Engineer: The target is an archaeal DUF371 domain-containing protein: MAVDIVTARGHPNIKATHKSTLEITTEGHLTPKGDCIIAVNADKALADLHPALKEYIRRGYPLAIAIMVKDDPNSIDVFFAKGHRSLQLSDKKSIVVRKSNYINARTLAIKATKAAKDIDRELVEKMKDPSTVVKIIIASAPTRLETIQILFEHLQKQSL

The starting nanobody, numbered sequentially, is: QVQLAESGGGLVQAGGSLRLSCAASGRNVRRINTGWFRQAPGKERDFVAGINDIPGKIYYADSVKGRFTITRDNYKNTLYLQMDSLKPEDTAVYYCKGLFLDLAGLEFETVWGQGTLVTVSS

Structure prediction before any mutation:
Amino acid sequence: MAVDIVTARGHPNIKATHKSTLEITTEGHLTPKGDCIIAVNADKALADLHPALKEYIRRGYPLAIAIMVKDDPNSIDVFFAKGHRSLQLSDKKSIVVRKSNYINARTLAIKATKAAKDIDRELVEKMKDPSTVVKIIIASAPTRLETIQILFEHLQKQSL
Amino acid sequence: QVQLAESGGGLVQAGGSLRLSCAASGRNVRRINTGWFRQAPGKERDFVAGINDIPGKIYYADSVKGRFTITRDNYKNTLYLQMDSLKPEDTAVYYCKGLFLDLAGLEFETVWGQGTLVTVSS
Repeated sequence: MAVDIVTARGHPNIKATHKSTLEITTEGHLTPKGDCIIAVNADKALADLHPALKEYIRRGYPLAIAIMVKDDPNSIDVFFAKGHRSLQLSDKKSIVVRKSNYINARTLAIKATKAAKDIDRELVEKMKDPSTVVKIIIASAPTRLETIQILFEHLQKQSL
Repeated sequence: QVQLAESGGGLVQAGGSLRLSCAASGRNVRRINTGWFRQAPGKERDFVAGINDIPGKIYYADSVKGRFTITRDNYKNTLYLQMDSLKPEDTAVYYCKGLFLDLAGLEFETVWGQGTLVTVSS
């Protein structure tokens, strides 16, 4: 099964205004210049993702990604992205999703359907509180329909 | 593409009741999350009540628990907000919002209605 879950937290300086990228970081420090960041203090970076998930992403399979604030029914957003054979998936600090085709060591996925600016603004407002807990569910499968099925099964499990 | 349209707003005296409706239009969509928000003049938009279809839970803001009831008619594709024991502080524009999966294009969409005004007089 090609899925993993990243748990992270809010920060007062989260703006999520970047037009082409979205980032989740294990670091706790964030200045207002970090406009691609949606969550901080993550428990996993790219290097820590489940090996089966990394294998699927490196096969170039689609991803479905959900961002869900714990205990808040209006703080969920979902989008698609695509893997690529050249993805290293090795960075120890960050997970970056890109609308473009740009690949570096921090890149999880490319051709994303949403970047930081596109995330639900009500969700982003919740992420400005450092006590907010967020779950990022990352699923990959050979087709988009299969990624949706896996994602929805795991959203059930996160229901709280 | 999904569209949301609210109705049922109006003027009501404190202690009274109103029922808001939110009609969803669109074919080949799956609801992920739908709910009600409100925005009073000069204030930020606040969550009121919502339904998650996955995992099928209903939520209320603390300020409206016991007074407001959210329901949904799946046949009419309409979300309702029954508002009882209304107070002047409930005065706001009420918005319907939803996250939907468009099954034809396999895309996730967040949709807002245009809003309906509720005024609660003393």

Analyst: Every structure and binding verdict here is computed, not measured.

Engineer: What do the binder swaps p.Asn52Glu, p.Pro55Ala and p.Lys97Met do?

Analyst: On the target, Asn52 touches Pro73, Pro55 meets Gln156 and Ser159, and Lys97 pairs with Asp120 and Glu122. The variant is a far poorer predicted binder, with no reliable pose. Removing a positive charge beside two acids may contribute.

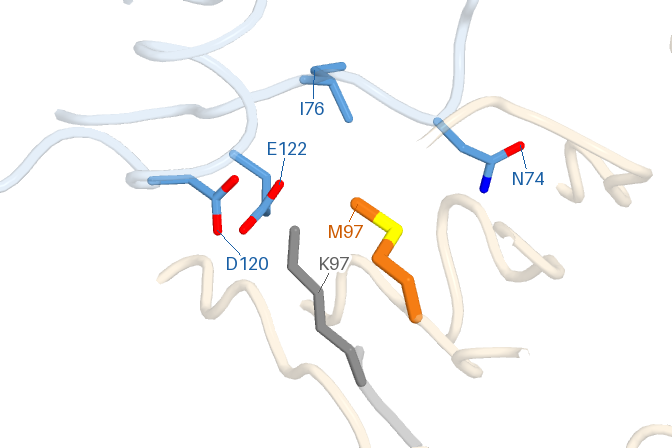
Swap p.Lys97Met near target Asp120 and Glu122, with the old side chain gray, the new orange and the target blue. In every panel, a dashed line is a polar contact in that particular model; the text goes by what most predictions agree on, which may be fewer bonds.

Engineer: And p.Arg30Tyr, p.Ile54Val and p.Glu109Ser?

Analyst: Arg30 and Ile54 share target Phe152, Ile54 also reaches Leu155 and Gln156, and Glu109 has no lasting contact. The set is inferior by the score. Tyr30 keeps Phe152, but the shorter Val54 misses Leu155 and binder Phe37 leaves target Glu122, suggesting looser packing.

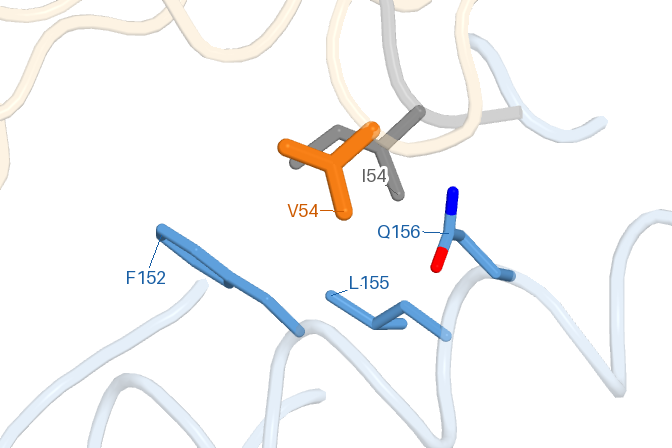
Swap p.Ile54Val beside target Phe152, Leu155 and Gln156.

Engineer: What about p.Arg30Lys with p.Asn33Tyr?

Analyst: Arg30 rests on target Phe152, and Asn33 hydrogen-bonds to target Pro73's backbone. The pair is expected to hurt. Lys30 holds Phe152, while Tyr33 trades that bond for packing against target Asn74. Binder Arg45 loses its salt bridge to target Glu122 and Leu99 leaves target Ile76, perhaps displaced by the bulky ring.

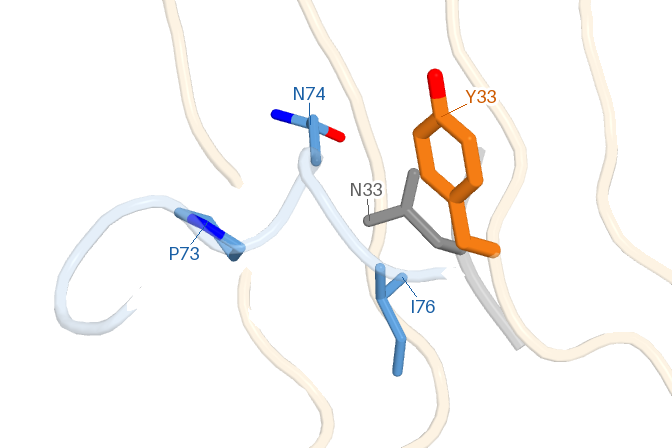
Swap p.Asn33Tyr near target Pro73 and Asn74.

Engineer: Suppose p.Asn33Tyr comes with p.Leu101Phe and p.Phe108Tyr?

Analyst: Asn33 bonds to target Pro73. In CDR3, Leu101 covers target Ile148 and Phe152, and Phe108 covers Val78, Phe80 and Phe152. This is far inferior by the score, and its placement is uncertain. Extra bulk and a hydroxyl may suit that hydrophobic patch badly.

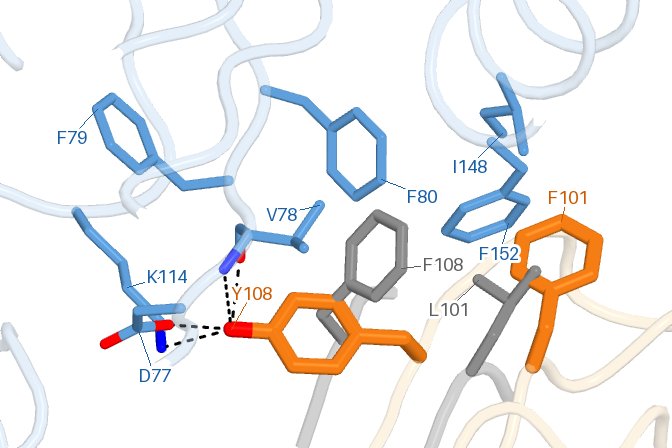
Swaps p.Phe108Tyr and p.Leu101Phe near target Val78, Phe80, Ile148 and Phe152.

Engineer: How do p.Arg30His, p.Leu101Pro and p.Leu106Ile fare?

Analyst: Arg30 and Leu101 contact target Phe152, Leu101 also meets Ile148, and Leu106 grazes Phe80, Arg144, Leu145 and Ile148. They are expected to hurt badly, and no dependable pose emerges. Proline could distort CDR3.

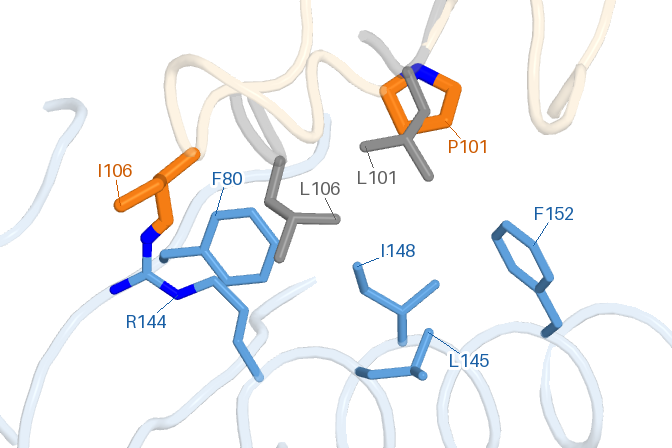
Swaps p.Leu106Ile and p.Leu101Pro near target Phe80, Ile148 and Phe152.

Engineer: What of p.Val29Leu, p.Ile32Val and p.Gly35Leu in CDR1?

Analyst: Val29 has no regular partner, Ile32 touches target Phe152, and Gly35 skims target Asn74. This better predicted binder becomes the current lead. Val32 moves to target Ile76, and Leu35 packs against Asn74, plausibly filling a gap. Binder Asn33 and Tyr59 also engage Asn74, and Glu107 pairs with target Arg144, though Lys97 releases target Glu122.

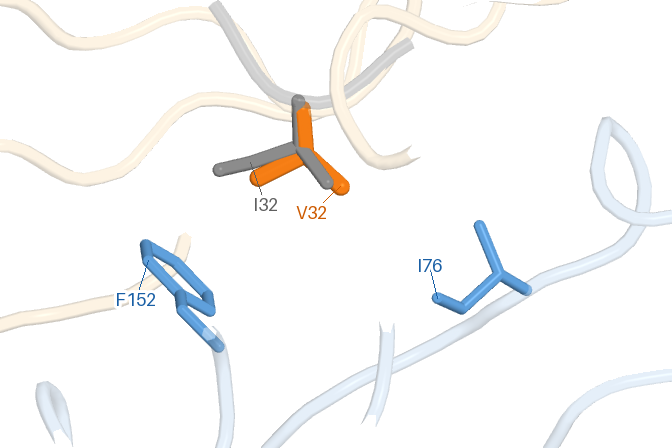
Swap p.Ile32Val with target Ile76 and Phe152.

Engineer: From there, p.Pro55Thr, p.Tyr59Val and p.Phe108Lys?

Analyst: On the target, Pro55 touches Ser159, Tyr59 lies against Pro73 and Asn74, and Phe108 occupies the hydrophobic patch. The result is far inferior by the score, with no trustworthy pose. Putting a charge among hydrophobic residues is probably costly.

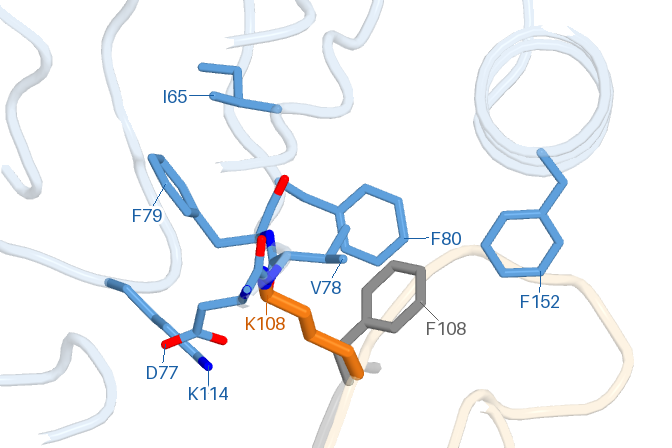
Swap p.Phe108Lys, overlaid on the earlier pose, near target Val78, Phe80 and Phe152.

Engineer: And p.Ile54Val with p.Pro55Ile, in CDR2?

Analyst: Ile54 now touches target Phe152, and Pro55 target Ser159. The pair is expected to help and carries forward. Val54 meets Phe152 and target Leu155, and its backbone bonds to target Gln156. Ile55 spans target Pro73, Gln156 and Ser159, while Lys97 regains target Glu122. Valine also appeared in an inferior set, so its value may depend on its neighbours.

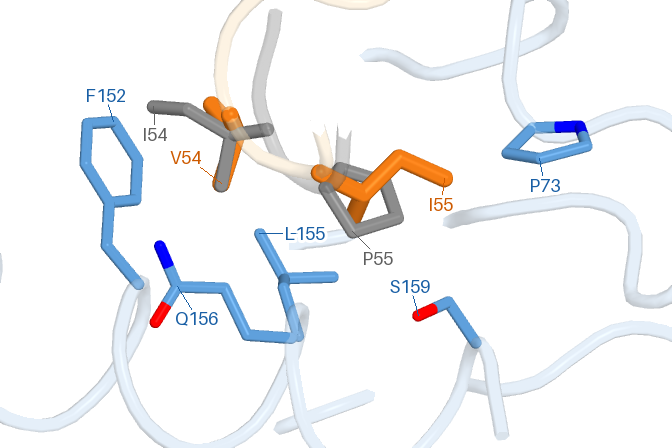
Swaps p.Pro55Ile and p.Ile54Val near target Pro73, Phe152, Gln156 and Ser159.

Engineer: What follows from p.Ile55Thr, p.Lys57Gln and p.Glu107Tyr?

Analyst: Ile55 has those three partners, Lys57 bonds to target Ser159's backbone, and Glu107 pairs with target Arg144. This is a much poorer predicted binder. Thr55 retains only Ser159, Gln57 shifts to Pro73, and Tyr107 merely brushes target Phe80. Losing packing and two polar links together likely explains it.

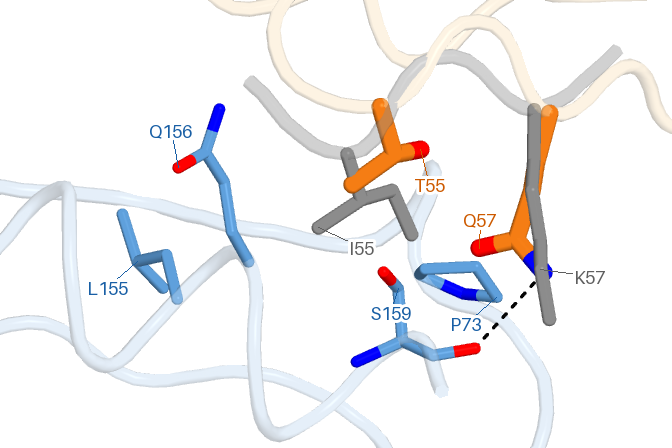
Swaps p.Ile55Thr and p.Lys57Gln near target Pro73, Gln156 and Ser159.

Engineer: How about p.Leu35Val, p.Lys97Leu and p.Leu99Phe?

Analyst: Their target partners are Asn74 for Leu35, Asp120 and Glu122 for Lys97, and Asp77 for Leu99. They are expected to hurt greatly, leaving the pose unresolved. Again, an uncharged residue 97 cannot form salt bridges, which may matter.

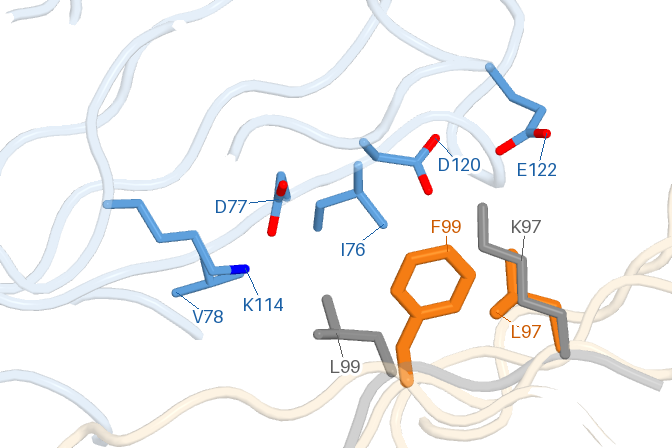
Swaps p.Leu99Phe and p.Lys97Leu, overlaid on the earlier pose, near target Asp77, Asp120 and Glu122.

Engineer: And p.Asn28Thr, p.Thr34Gln and p.Glu109Thr?

Analyst: None of the old residues steadily touches the target. The variant is superior by the score and becomes the current lead. The new ones make no steady contact either, so the effect is presumably indirect. Binder Leu99 gains target Ile76, Glu107 meets target Thr113, and Phe108's backbone bonds to target Lys114. Other contacts lapse, including Lys97's bridge to target Glu122.

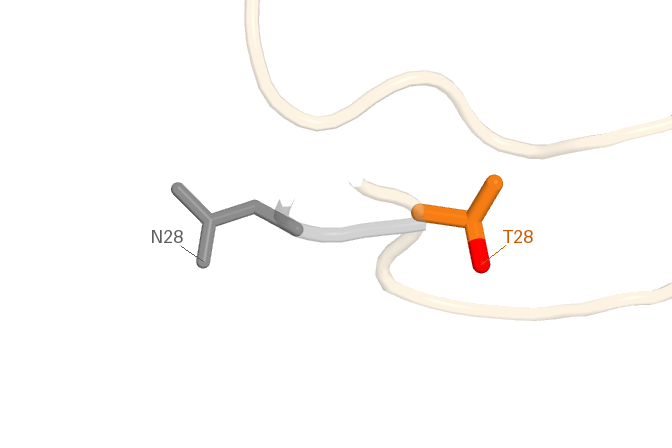
Swap p.Asn28Thr, with the old binder overlaid on the new pose and no target residue close enough to draw.

Engineer: What do p.Arg30Met, p.Asn52His and p.Glu107Thr bring?

Analyst: On the target, Arg30 touches Phe152, Asn52 hydrogen-bonds to Asn74 and Pro73's backbone, and Glu107 meets Thr113. The score is about level, so the current lead stays. Met30 adds target Ile148, His52 keeps the Pro73 bond and packs against Asn74, and Thr107 retains Thr113. The same contacts largely survive, which may explain the tie.

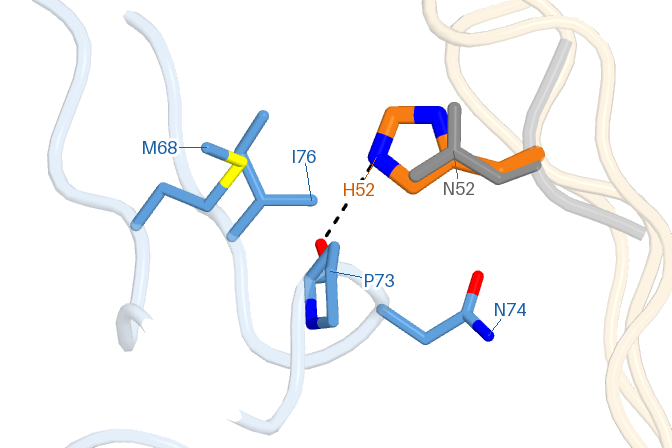
Swap p.Asn52His beside target Pro73 and Asn74.

Engineer: What about p.Val54Glu with p.Phe108Leu?

Analyst: Val54 sits against target Phe152 and Leu155, and Phe108 against Val78, Phe80 and Phe152. The predicted binder is far poorer, with no credible pose. An acid at one site and a lost ring at the other probably weaken the hydrophobic packing.

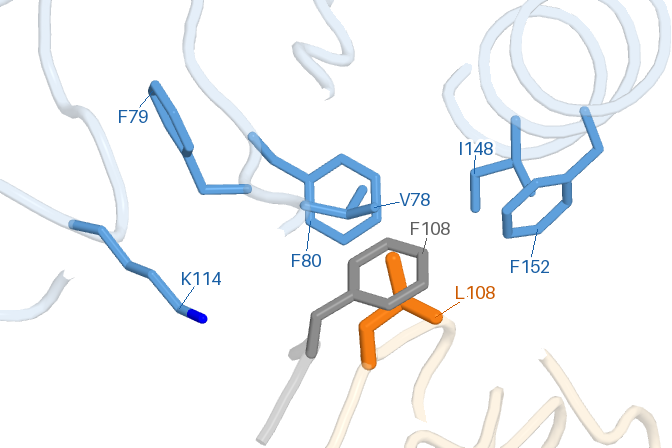
Swap p.Phe108Leu near target Val78, Phe80 and Phe152.

Engineer: And p.Val32Arg with p.Ile55Phe?

Analyst: Val32 contacts target Ile76, and Ile55 target Pro73 and Ser159. These swaps are expected to hurt severely, and the placement is unreliable. Either larger side chain could crowd its site.

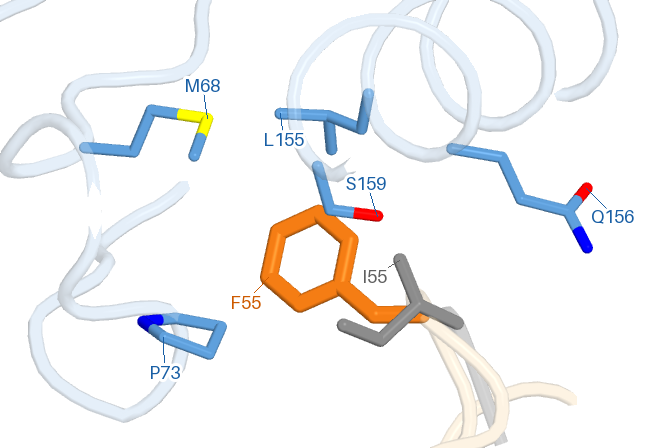
Swap p.Ile55Phe near target Pro73, Leu155 and Ser159.

Engineer: How do p.Arg30Phe and p.Ile55Met compare?

Analyst: Arg30 lies on target Phe152, and Ile55 between target Pro73 and Ser159. Predicted binding is essentially unchanged, and neither is kept. Phe30 holds Phe152, while Met55 reaches target Pro73, Leu155 and Gln156. A flexible hydrophobic chain seems tolerable there.

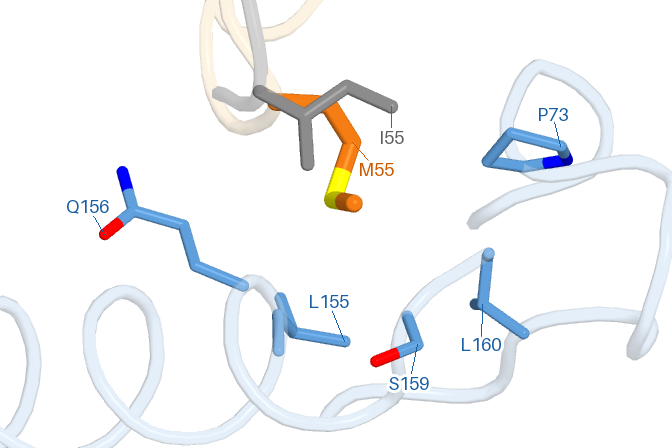
Swap p.Ile55Met near target Pro73, Leu155 and Gln156.

Engineer: What of p.Arg30Gln, p.Gly50His and p.Asn52Ser?

Analyst: Arg30 touches target Phe152, Gly50 grazes target Asn74, and Asn52 bonds to Asn74 and target Pro73. By the score this is far inferior, without a convincing pose. Histidine may crowd that loop, and serine may be too short for the bonds.

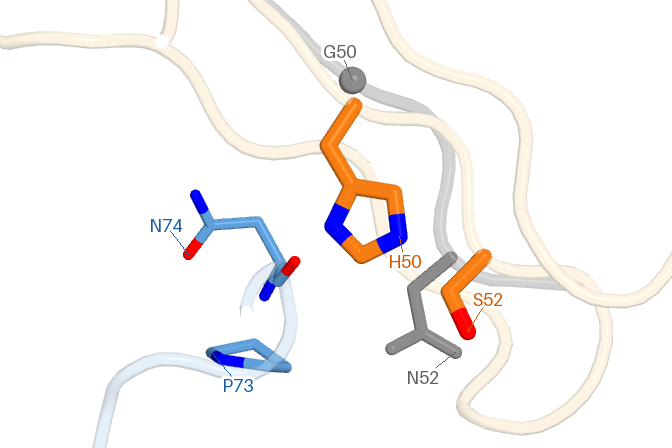
Swaps p.Gly50His and p.Asn52Ser beside target Pro73 and Asn74.

Engineer: And p.Asn52Ala, p.Val54Ser and p.Leu99Lys?

Analyst: On the target, Asn52 bonds to Pro73 and Asn74, Val54 packs against Phe152 and Leu155, and Leu99 covers Ile76 and Asp77. The trio makes a much poorer predicted binder. Ala52 and Ser54 only skim the surface. Lys99 forms salt bridges with target Asp77 and Asp120, but leaves Ile76 and nears the positive target Lys114. The new bridges apparently cannot offset the lost packing and hydrogen bonds.

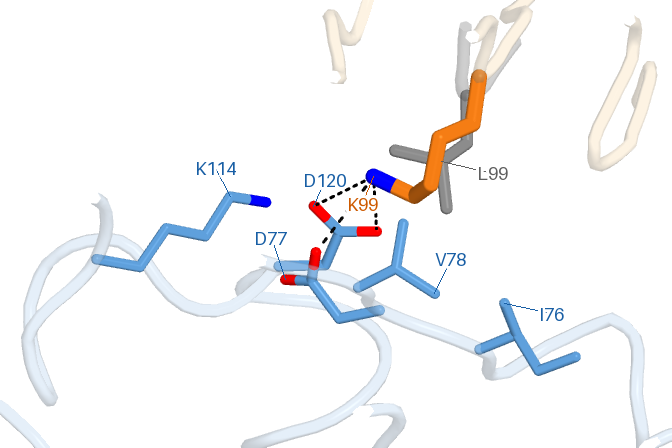
Swap p.Leu99Lys near target Asp77, Lys114 and Asp120.

Engineer: Which design comes out best?

Analyst: The current lead, far superior to the start by the score and confidently modelled. It carries p.Asn28Thr, p.Val29Leu, p.Ile32Val, p.Thr34Gln, p.Gly35Leu, p.Ile54Val, p.Pro55Ile and p.Glu109Thr: QVQLAESGGGLVQAGGSLRLSCAASGRTLRRVNQLWFRQAPGKERDFVAGINDVIGKIYYADSVKGRFTITRDNYKNTLYLQMDSLKPEDTAVYYCKGLFLDLAGLEFTTVWGQGTLVTVSS

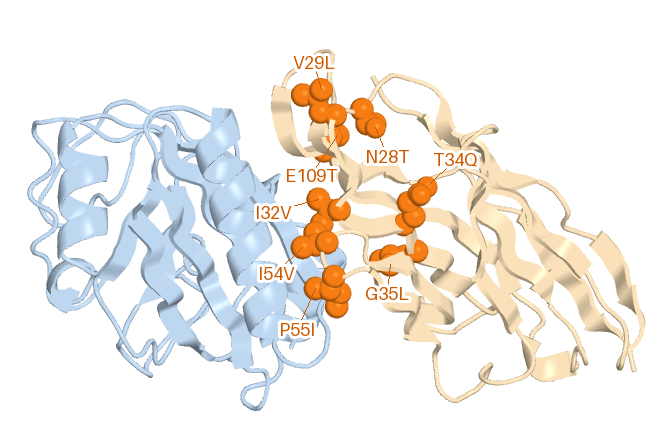
The whole final complex, target pale blue and binder pale orange, with changed side chains as orange spheres.

Engineer: So what does this target want?

Analyst: Every step combines swaps, so individual roles are inferred. The predictions favor hydrophobic cover for target Ile76, Val78, Phe80, Phe152 and Leu155, supplied by binder Phe108, Val32, Val54, Leu99 and Leu101. Binder position 55 suits isoleucine or methionine, while position 30 accepts arginine, methionine or phenylalanine.

At the target's Pro73–Asn74 loop, they favor hydrogen bonds from binder Asn33 and from asparagine or histidine at 52, with Leu35 packing alongside. Target Asp120 and Glu122 call for positive partners, binder Lys97 and Arg45.

They disfavor replacing binder Phe108 or Leu101, neutralizing Lys97, introducing charge at 32, 54 or 99, shrinking 52, and placing rings at 33, 50 or 55.